# Substitution effects at a minibinder interface with RNA 2',3'-cyclic phosphodiesterase

## Target and site

The target is RNA 2',3'-cyclic phosphodiesterase from the FCB group of bacteria; the sequence may represent one domain of the protein. Enzymes of this family typically carry two His-X-Thr motifs in the active site.

Target sequence: MADKRTFIAIPLPDAIKEHLKRVQTLLEPVSEGIKWTDPELLHITLKFLGDTPDWLLDDVRAEFRRIVAHVEPFQLQLNELGQFPKEGDPRILWAGLQRSPSKVYRLSDELNTGFIAMGFDDTGKRFLPHITLGRIKHKIHEEFLPLYYDIKLEPEIFQVNRIIWYESCYRQGKLTYLQLEEFNLKSQ

The binder is a 67-residue minibinder.

Starting binder sequence: MKIYILDGFEFTEESLLSFFEEADAARNGGSELADEAAYALQDLMRDDALAEALYKEFRRRLREARR

Co-folded model of the target and the binder:
Amino acid sequence: MADKRTFIAIPLPDAIKEHLKRVQTLLEPVSEGIKWTDPELLHITLKFLGDTPDWLLDDVRAEFRRIVAHVEPFQLQLNELGQFPKEGDPRILWAGLQRSPSKVYRLSDELNTGFIAMGFDDTGKRFLPHITLGRIKHKIHEEFLPLYYDIKLEPEIFQVNRIIWYESCYRQGKLTYLQLEEFNLKSQ
Amino acid sequence: MKIYILDGFEFTEESLLSFFEEADAARNGGSELADEAAYALQDLMRDDALAEALYKEFRRRLREARR
Repeated sequence: MADKRTFIAIPLPDAIKEHLKRVQTLLEPVSEGIKWTDPELLHITLKFLGDTPDWLLDDVRAEFRRIVAHVEPFQLQLNELGQFPKEGDPRILWAGLQRSPSKVYRLSDELNTGFIAMGFDDTGKRFLPHITLGRIKHKIHEEFLPLYYDIKLEPEIFQVNRIIWYESCYRQGKLTYLQLEEFNLKSQ
Repeated sequence: MKIYILDGFEFTEESLLSFFEEADAARNGGSELADEAAYALQDLMRDDALAEALYKEFRRRLREARR
């Protein structure tokens, strides 16, 4: 009955989630004003769909499969820590990506194009692949940014083997991402 | 004065509209700052249904306004 709030993303391997959890833990003593992303929820968003009516679910699934069917497995690598906006007070803290970020960009662009045609919002033209680590709620500790940028993020490589269509919902008061569809990427 | 709590973040009506306007500018080839606001808005809407509802209403009113 109720519409699902949905998005399409690259899931992260447990090793990457644990690596980023260690970064969050290291910063915890100076993290006042920061809402850290639950490490279990870390991901790379490709397309935010938002409210997805029940009567569209089969069509969304078909379009999702059509777009990702041509995607082969690829590698990504953690890069530097960053923030949005880059100047002034941050709203978002993130971990960057390298090795094949253009593949993430192209996939995001293809998803955006396909889903605009179905009536979903255009999510903009300058996509930057990233992993949101946390969001700023209010004034942060004066030592936070110096310590944040002193962290040397290990440039860990990981395989992208699947793309997932998620529902974002609350279960028992806790934010949860439920898998609506998992697409396993194949060579060729 | 109206106060919205969206995913635990506090907004006045004025600050929320300013945030929506900033994020919406990205749709028309806005600055890098507009793109960065759009990312923040997407994160918020992913995790808060009221935030998404309010933004869609903002967009609806924007489309109906005569320019």

The site combines strand residues, among them Arg5, Phe7, Lys35, Phe48, Arg91, Arg135 and Tyr177, with loop residues such as Lys86, Asp121, Lys125, Arg126 and Phe127. It is therefore rich in positive charge, with aromatic surface in between and a few acidic spots, including Asp51 and Asp121.

The starting binder meets this surface with acidic side chains. Its Asp7 and Asp47 pair with target Arg135, Glu22 with Arg91, and Glu32 with Lys86. Binder Tyr39 lies along target Phe84, Phe127 and Leu128.

The structures are models, and each effect on binding reported below rests on a computed interface score, not on an experiment. Each step is compared with the parent, the best-scoring design up to that point.

## Met45Leu

Met45 sits in binder helix 2. Its side chain rests against target Phe48, while its backbone hydrogen-bonds to target Arg5. The substitution to Leu is predicted to destabilize the complex strongly, and the parent is unchanged. The model finds no reliable placement for Leu45. Both side chains are hydrophobic, so polarity does not explain the result; the different shape of branched Leu may matter, but the contacts do not settle it.

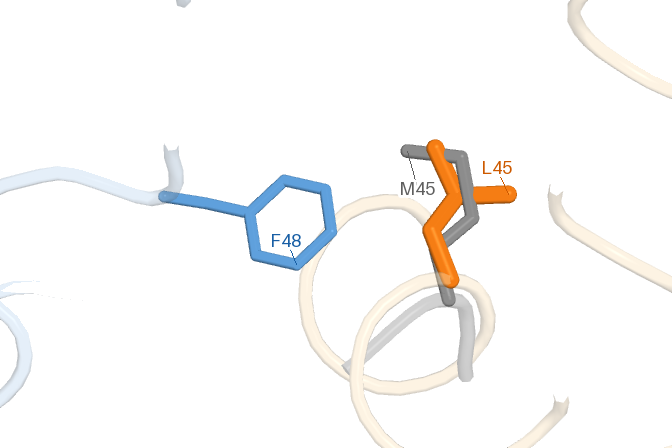
Close-up of Met45Leu, laid onto the parent's pose, with target Phe48; the old side chain is gray, the new one orange and the target blue. These views use one predicted model apiece and draw its polar contacts as dashes; some don't hold up in repeat predictions, and the text doesn't count them.

## Gly30Tyr

Gly30 lies in the loop between binder helices 1 and 2 and has no steady contact with the target. Replacing it with Tyr underperforms in silico by a wide margin, so Gly30 stays. The new side chain has no dependable position in the model. With no target contact to lose, the likelier problem is a bulky side chain in a loop that had none, though this remains an inference.

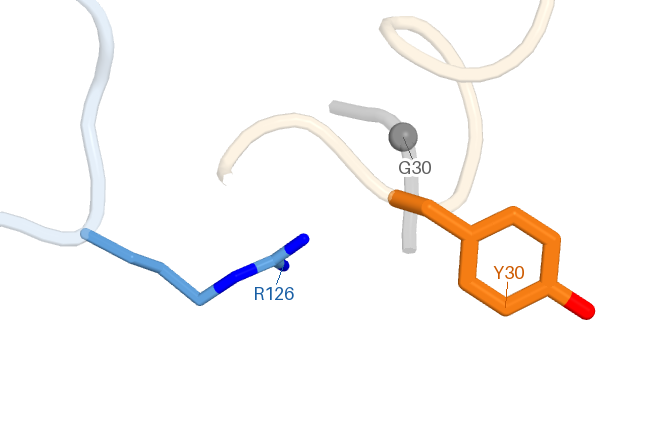
Close-up of Gly30Tyr, laid onto the parent's pose, with target Arg126.

## Ala49Gly

Ala49, near the start of binder helix 3, touches target Arg5 with its small methyl group. The Gly variant comes out ahead in the prediction, by a plain margin, and becomes the parent. Gly49 keeps only a marginal contact with Arg5, while binder Asp43 now also rests against target Thr132. The contacts do not explain the gain, since the position itself touches the target less than before.

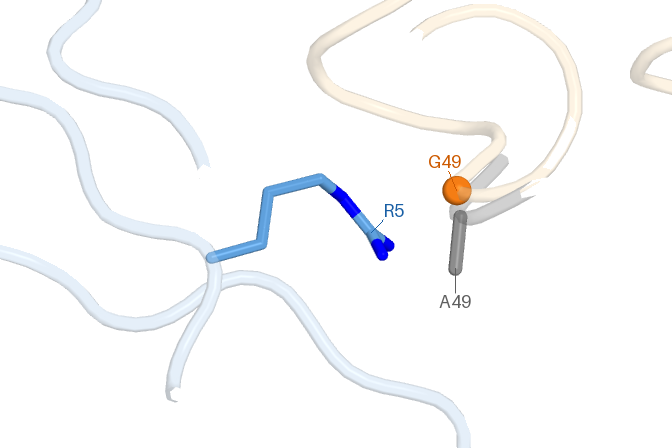
Close-up of Ala49Gly with target Arg5.

## Phe9Ile

Phe9, on binder strand 2, covers target Lys35, Arg135, Ile136 and Lys137. With Ile in its place, the predicted effect is strongly negative, and Phe9 is retained. Ile9 reaches only Arg135 and Lys137. Elsewhere, binder Asp7 loses its hydrogen bonds to Lys35 and Tyr170, and the salt bridge from binder Glu32 to target Lys86 disappears. Binder Arg46 gains hydrogen bonds to target His43 and Thr45, and Gln42 gains contact with Phe48. The loss of the Glu32 charge pair is one plausible contributor.

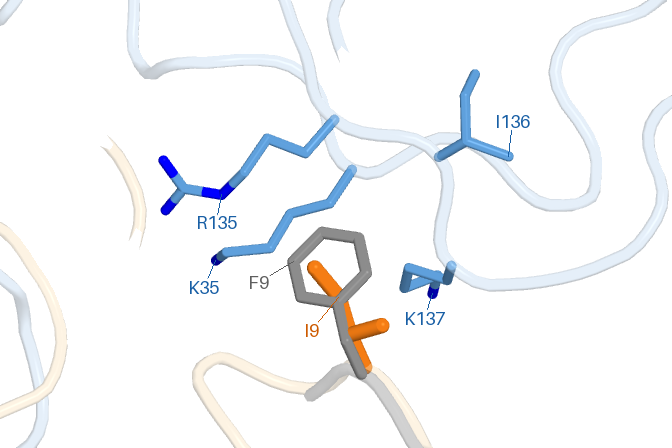
Close-up of Phe9Ile with target Lys35, Arg135, Ile136 and Lys137.

## Glu22Asp + Asp47Trp

Two substitutions are made together. Glu22, in binder helix 1, forms a salt bridge with target Arg91. Asp47, at the end of helix 2, pairs with target Arg135, hydrogen-bonds to Tyr170 through its backbone and to Tyr177 through its side chain, and lies against Leu175. The double variant falls far behind in the prediction, leaving the parent as it was. Neither new residue is placed with confidence. Trp cannot replace the negative charge of Asp47 opposite Arg135, which may contribute, but the pair does not show how the loss divides between the two positions.

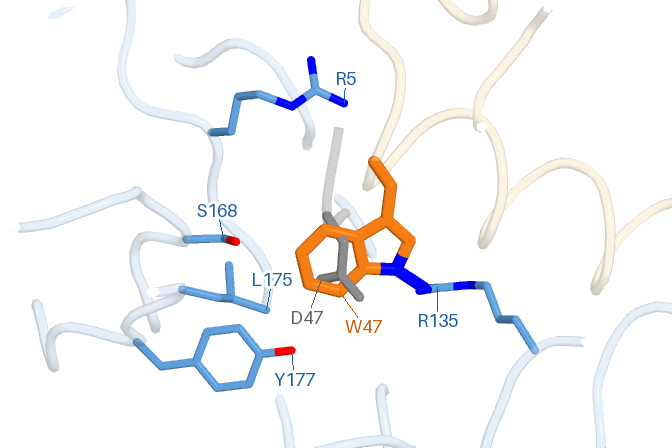
Close-up of Asp47Trp with target Arg5, Arg135, Ser168, Leu175 and Tyr177.

## Glu52Tyr

Glu52, in binder helix 3, lies against target Arg5, Gly50 and Asp51. Its side chain hydrogen-bonds to the backbone of Asp51, but its negative charge also sits close to that residue's own. Tyr at this position is predicted to stabilize the complex by a large margin, and the variant becomes the parent. Tyr52 keeps the hydrogen bond and the existing contacts and adds Phe48. Binder Asp35, Ala38 and Tyr39 also gain contact with target Lys125, while Gln42 leaves Thr123. A likely reason is that Tyr removes the repulsion from Asp51 and offers an aromatic ring to Phe48.

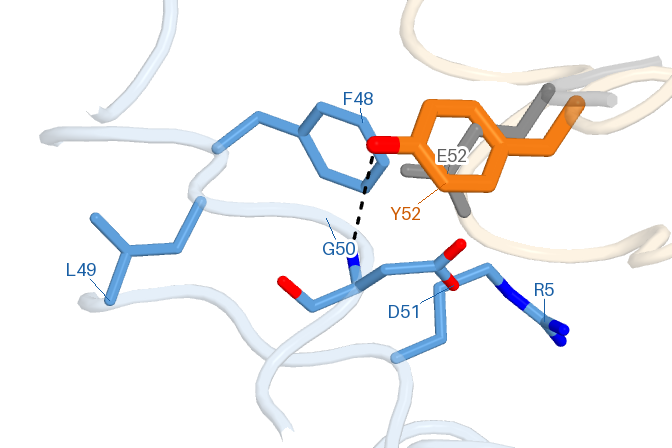
Close-up of Glu52Tyr with target Arg5, Phe48, Leu49, Gly50 and Asp51.

## Glu32Asp

Glu32, at the start of binder helix 2, forms a salt bridge with target Lys86. Shortening it to Asp underperforms in silico, and the drop is large; Glu32 remains in the parent. The salt bridge is gone, and Asp32 only grazes target Arg126. The bridges from binder Glu22 to Arg91 and from Arg27 to Asp121 are lost too, as is the contact between Leu33 and Pro85. Asp carries the same charge on a shorter side chain, so insufficient reach toward Lys86 is the probable cause.

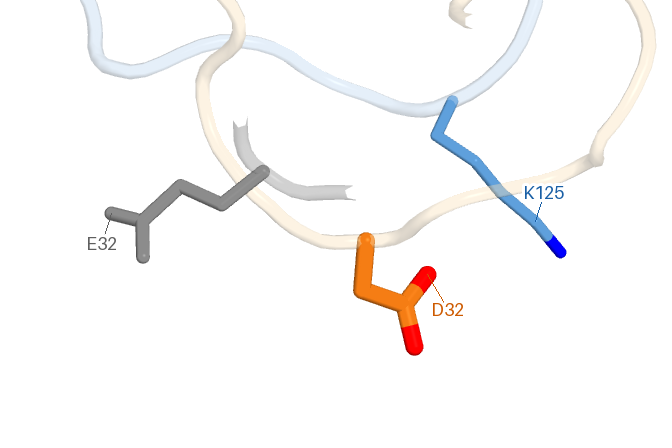
Close-up of Glu32Asp, with the old binder laid onto the new pose, and target Lys125.

## Tyr52Arg

Tyr52 in the parent touches target Arg5, Phe48, Gly50 and Asp51 and hydrogen-bonds to the backbone of Asp51. Substituting Arg has a strongly negative predicted effect, and Tyr52 is kept. The model gives Arg52 no trustworthy placement. The change removes the aromatic ring and puts a positive charge near Arg5, which probably outweighs any attraction to Asp51.

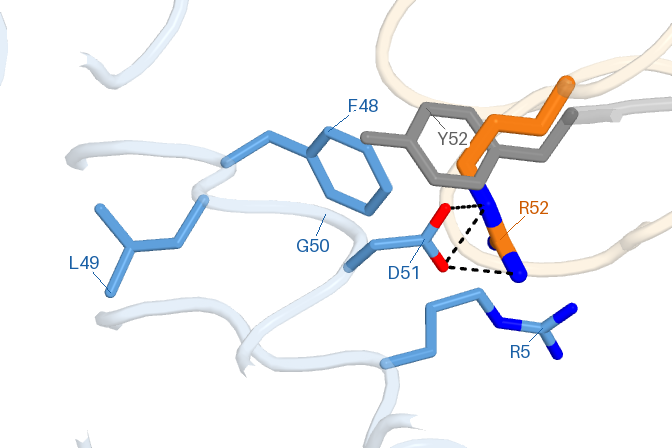
Close-up of Tyr52Arg with target Arg5, Phe48, Leu49, Gly50 and Asp51.

## Asp35Gln

Asp35, in binder helix 2, rests against target Lys125. The Gln variant scores about level with the parent, which is not replaced. Gln35 touches both Lys125 and Arg126 and hydrogen-bonds to the backbone of Arg126. Against that, binder Tyr39 loses its hydrogen bond to the backbone of Leu128 and its contact with His130. These gains and losses may roughly cancel, and a polar side chain without charge appears acceptable here.

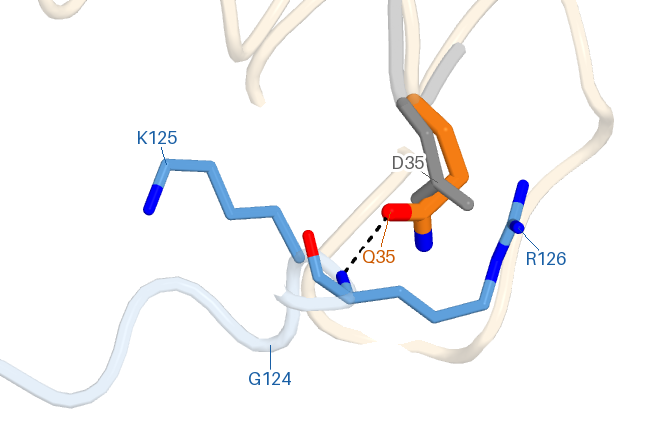
Close-up of Asp35Gln with target Gly124, Lys125 and Arg126.

## Asp35Leu

The same residue, Asp35, still against target Lys125, is now changed to Leu. This variant comes out behind in the prediction, by a plain rather than a large margin, and Asp35 stays. Leu35 shifts to Arg126, and binder Ala38 and Tyr39 lose their contacts with Lys125, as Gln42 does its hydrogen bond there. Since Gln is tolerated, the likely cost is the loss of polarity beside two basic residues rather than the loss of charge alone.

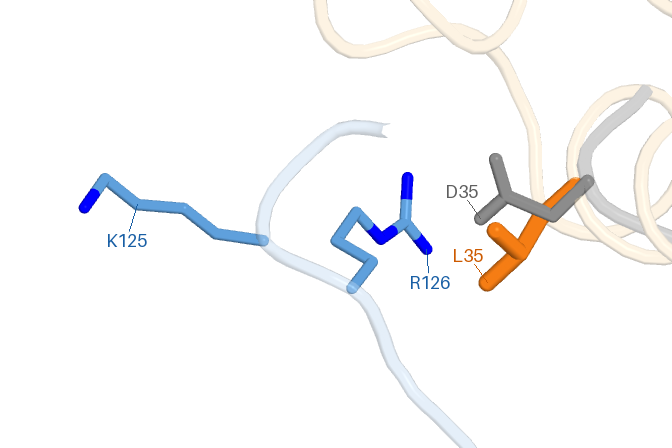
Close-up of Asp35Leu with target Lys125 and Arg126.

## Asp48Gln

Asp48 follows binder helix 2 in a loop and makes only slight contact with target Arg5. Replacing it with Gln is predicted to destabilize the complex markedly, so the parent carries on unaltered. No confident position emerges for Gln48. The direct contact is too small to account for much; the loss of a negative charge near Arg5 is a possible cause.

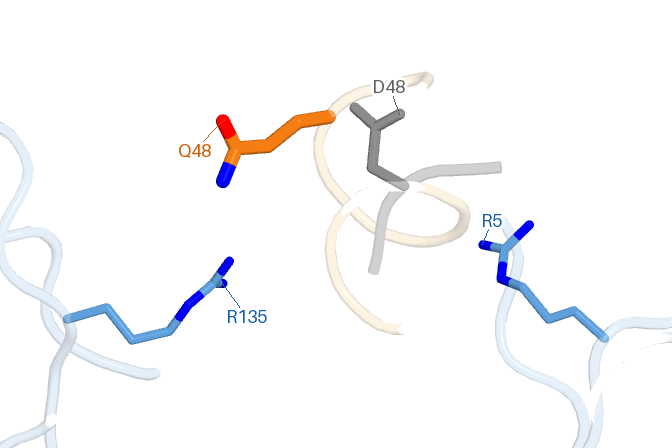
Close-up of Asp48Gln, laid onto the parent's pose, with target Arg5 and Arg135.

## Ala26Leu + Glu36Lys

This step changes two residues. Ala26, in binder helix 1, touches target Lys125. Glu36, in helix 2, lies against Phe84 and Pro85 and hydrogen-bonds to the backbone of Lys86. The combination lags far behind the parent in silico and is not adopted. Leu26 has no steady target contact, and Lys36 keeps only Pro85. The salt bridges of binder Glu22 and Arg27 are also lost. A positive charge at position 36 is poorly matched to nearby Lys86, but the share of each substitution is unresolved.

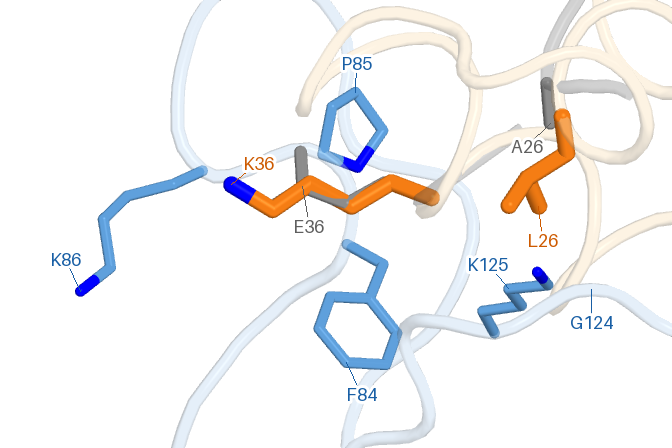
Close-up of Ala26Leu + Glu36Lys with target Phe84, Pro85, Lys86, Gly124 and Lys125.

## Phe9Val + Arg46Ile

Again two positions change. Phe9 covers target Lys35, Arg135, Ile136 and Lys137. Arg46, in binder helix 2, lies among target Phe7, His43, Phe48 and Tyr177, hydrogen-bonds to Tyr177, and bonds to Arg5 and Ser168 through its backbone. Together the substitutions outperform the parent in silico by a plain margin, and the double variant becomes the new parent. Val9 retains Arg135 and Lys137. Ile46 keeps both backbone hydrogen bonds and touches Phe7, Thr45, Phe48 and Tyr177. An uncharged side chain may suit this largely aromatic pocket better than Arg, but neither substitution can be credited separately.

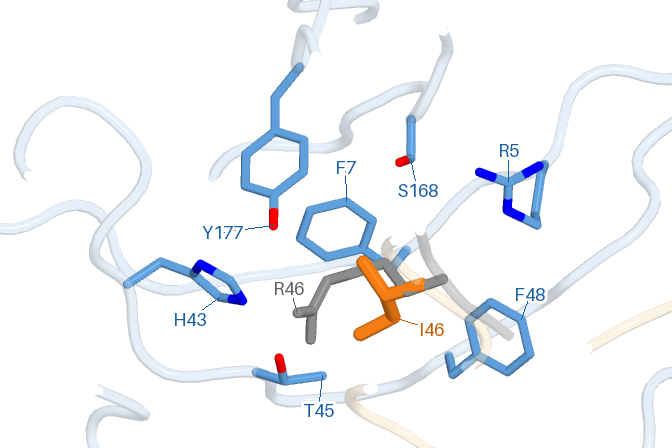
Close-up of Arg46Ile with target Arg5, Phe7, His43, Thr45, Phe48, Ser168 and Tyr177.

## Arg27His

Arg27, at the end of binder helix 1, forms a salt bridge with target Asp121 and hydrogen-bonds to the backbone of Asp122. With His, the score is essentially unchanged, and the parent keeps Arg27. His27 gives up both interactions and rests against Gly124 instead. The prediction therefore seems to place little weight on the Arg27 contacts.

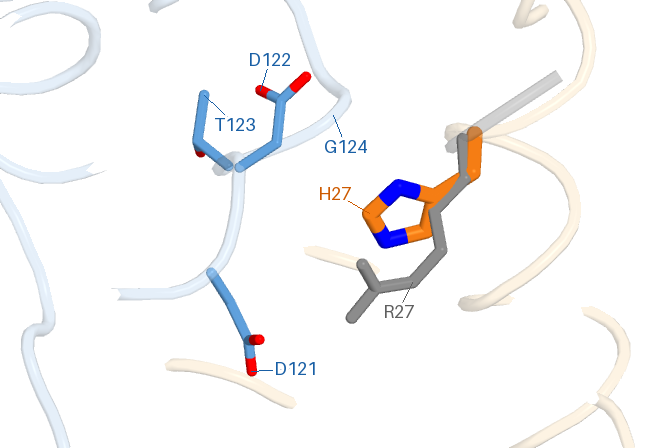
Close-up of Arg27His with target Asp121, Asp122, Thr123 and Gly124.

## Ile46Val

Ile46 touches target Phe7, Thr45, Phe48 and Tyr177, with backbone hydrogen bonds to Arg5 and Ser168. Trimming it to Val makes no clear difference in the prediction, and Ile46 stays. Val46 loses only Thr45 among its own contacts, although binder Tyr39 also gives up Phe127, His130 and its bond to Leu128. The similar size and hydrophobic character of the two side chains probably explain the near tie.

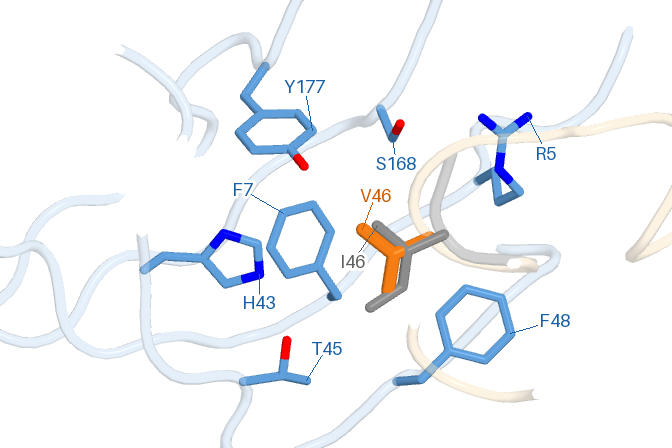
Close-up of Ile46Val with target Arg5, Phe7, His43, Thr45, Phe48, Ser168 and Tyr177.

## Ile46Thr

Here Ile46, with the same surroundings, is changed to Thr. The predicted effect is neutral, and the parent stands. Thr46 preserves the backbone hydrogen bonds and the contacts with Phe7, Phe48 and Tyr177, losing Thr45. A compact, uncharged side chain seems sufficient here, whether or not it is fully hydrophobic.

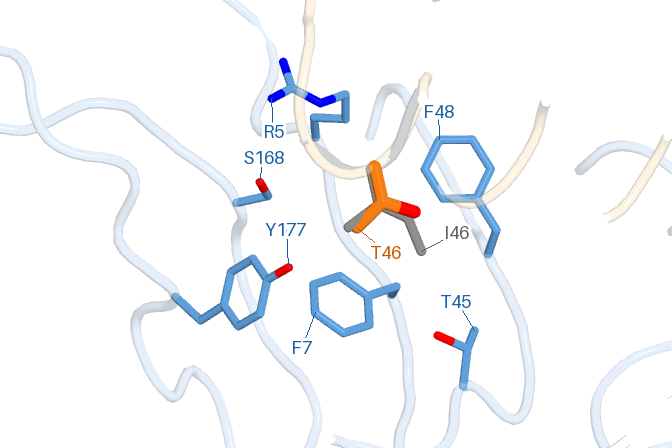
Close-up of Ile46Thr with target Arg5, Phe7, Thr45, Phe48, Ser168 and Tyr177.

## Final design

The best design overall is the parent from the Phe9Val + Arg46Ile step. It differs from the starting binder by Phe9Val, Arg46Ile, Ala49Gly and Glu52Tyr, and is predicted to be far better than that start.

Final binder sequence: MKIYILDGVEFTEESLLSFFEEADAARNGGSELADEAAYALQDLMIDDGLAYALYKEFRRRLREARR

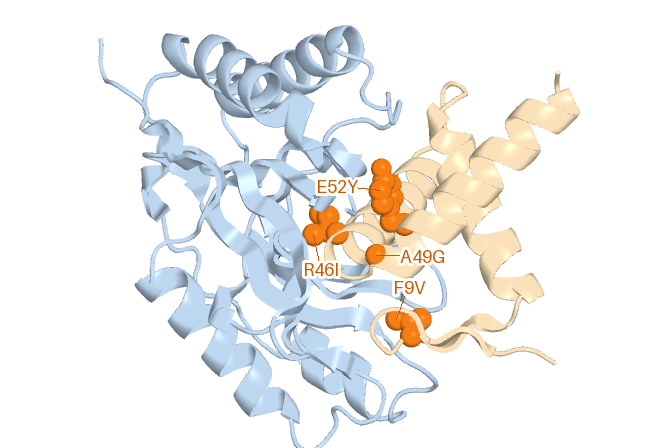
The whole final complex, with the target pale blue, the binder pale orange and the side chains that differ from the start shown as orange spheres.

## What this target favors in a binder

The predictions favor acidic side chains of the right length against the basic rim. Glu32 is the clearest case: it pairs with target Lys86, and even Asp is a poor substitute. Asp48 is also favored over Gln, despite its slight contact. Glu22, Glu36 and Asp47 face Arg91, Lys86 and Arg135 in the same spirit, but they were changed only in pairs, so their individual importance is less certain.

Position 52 favors Tyr, which combines an aromatic ring near Phe48 with a hydrogen bond to the Asp51 backbone; Glu and Arg both score far lower. Position 46 accepts Ile, Val or Thr about equally, which points to a compact, uncharged side chain among Phe7, Phe48 and Tyr177. Position 45 favors Met over Leu beside Phe48.

Position 35 calls for a polar residue near Lys125 and Arg126, with Asp and Gln equivalent and Leu worse. Arg27 appears replaceable by His. Gly is favored at positions 30 and 49, for reasons the contacts do not show. Position 9 remains open: Ile alone scores far worse than Phe, yet Val appears in the best design alongside Ile46.

What the predictions advise against is shortening the Glu that reaches Lys86, placing Arg at position 52 near Arg5, putting a greasy side chain at position 35, and adding bulk to the loop at Gly30.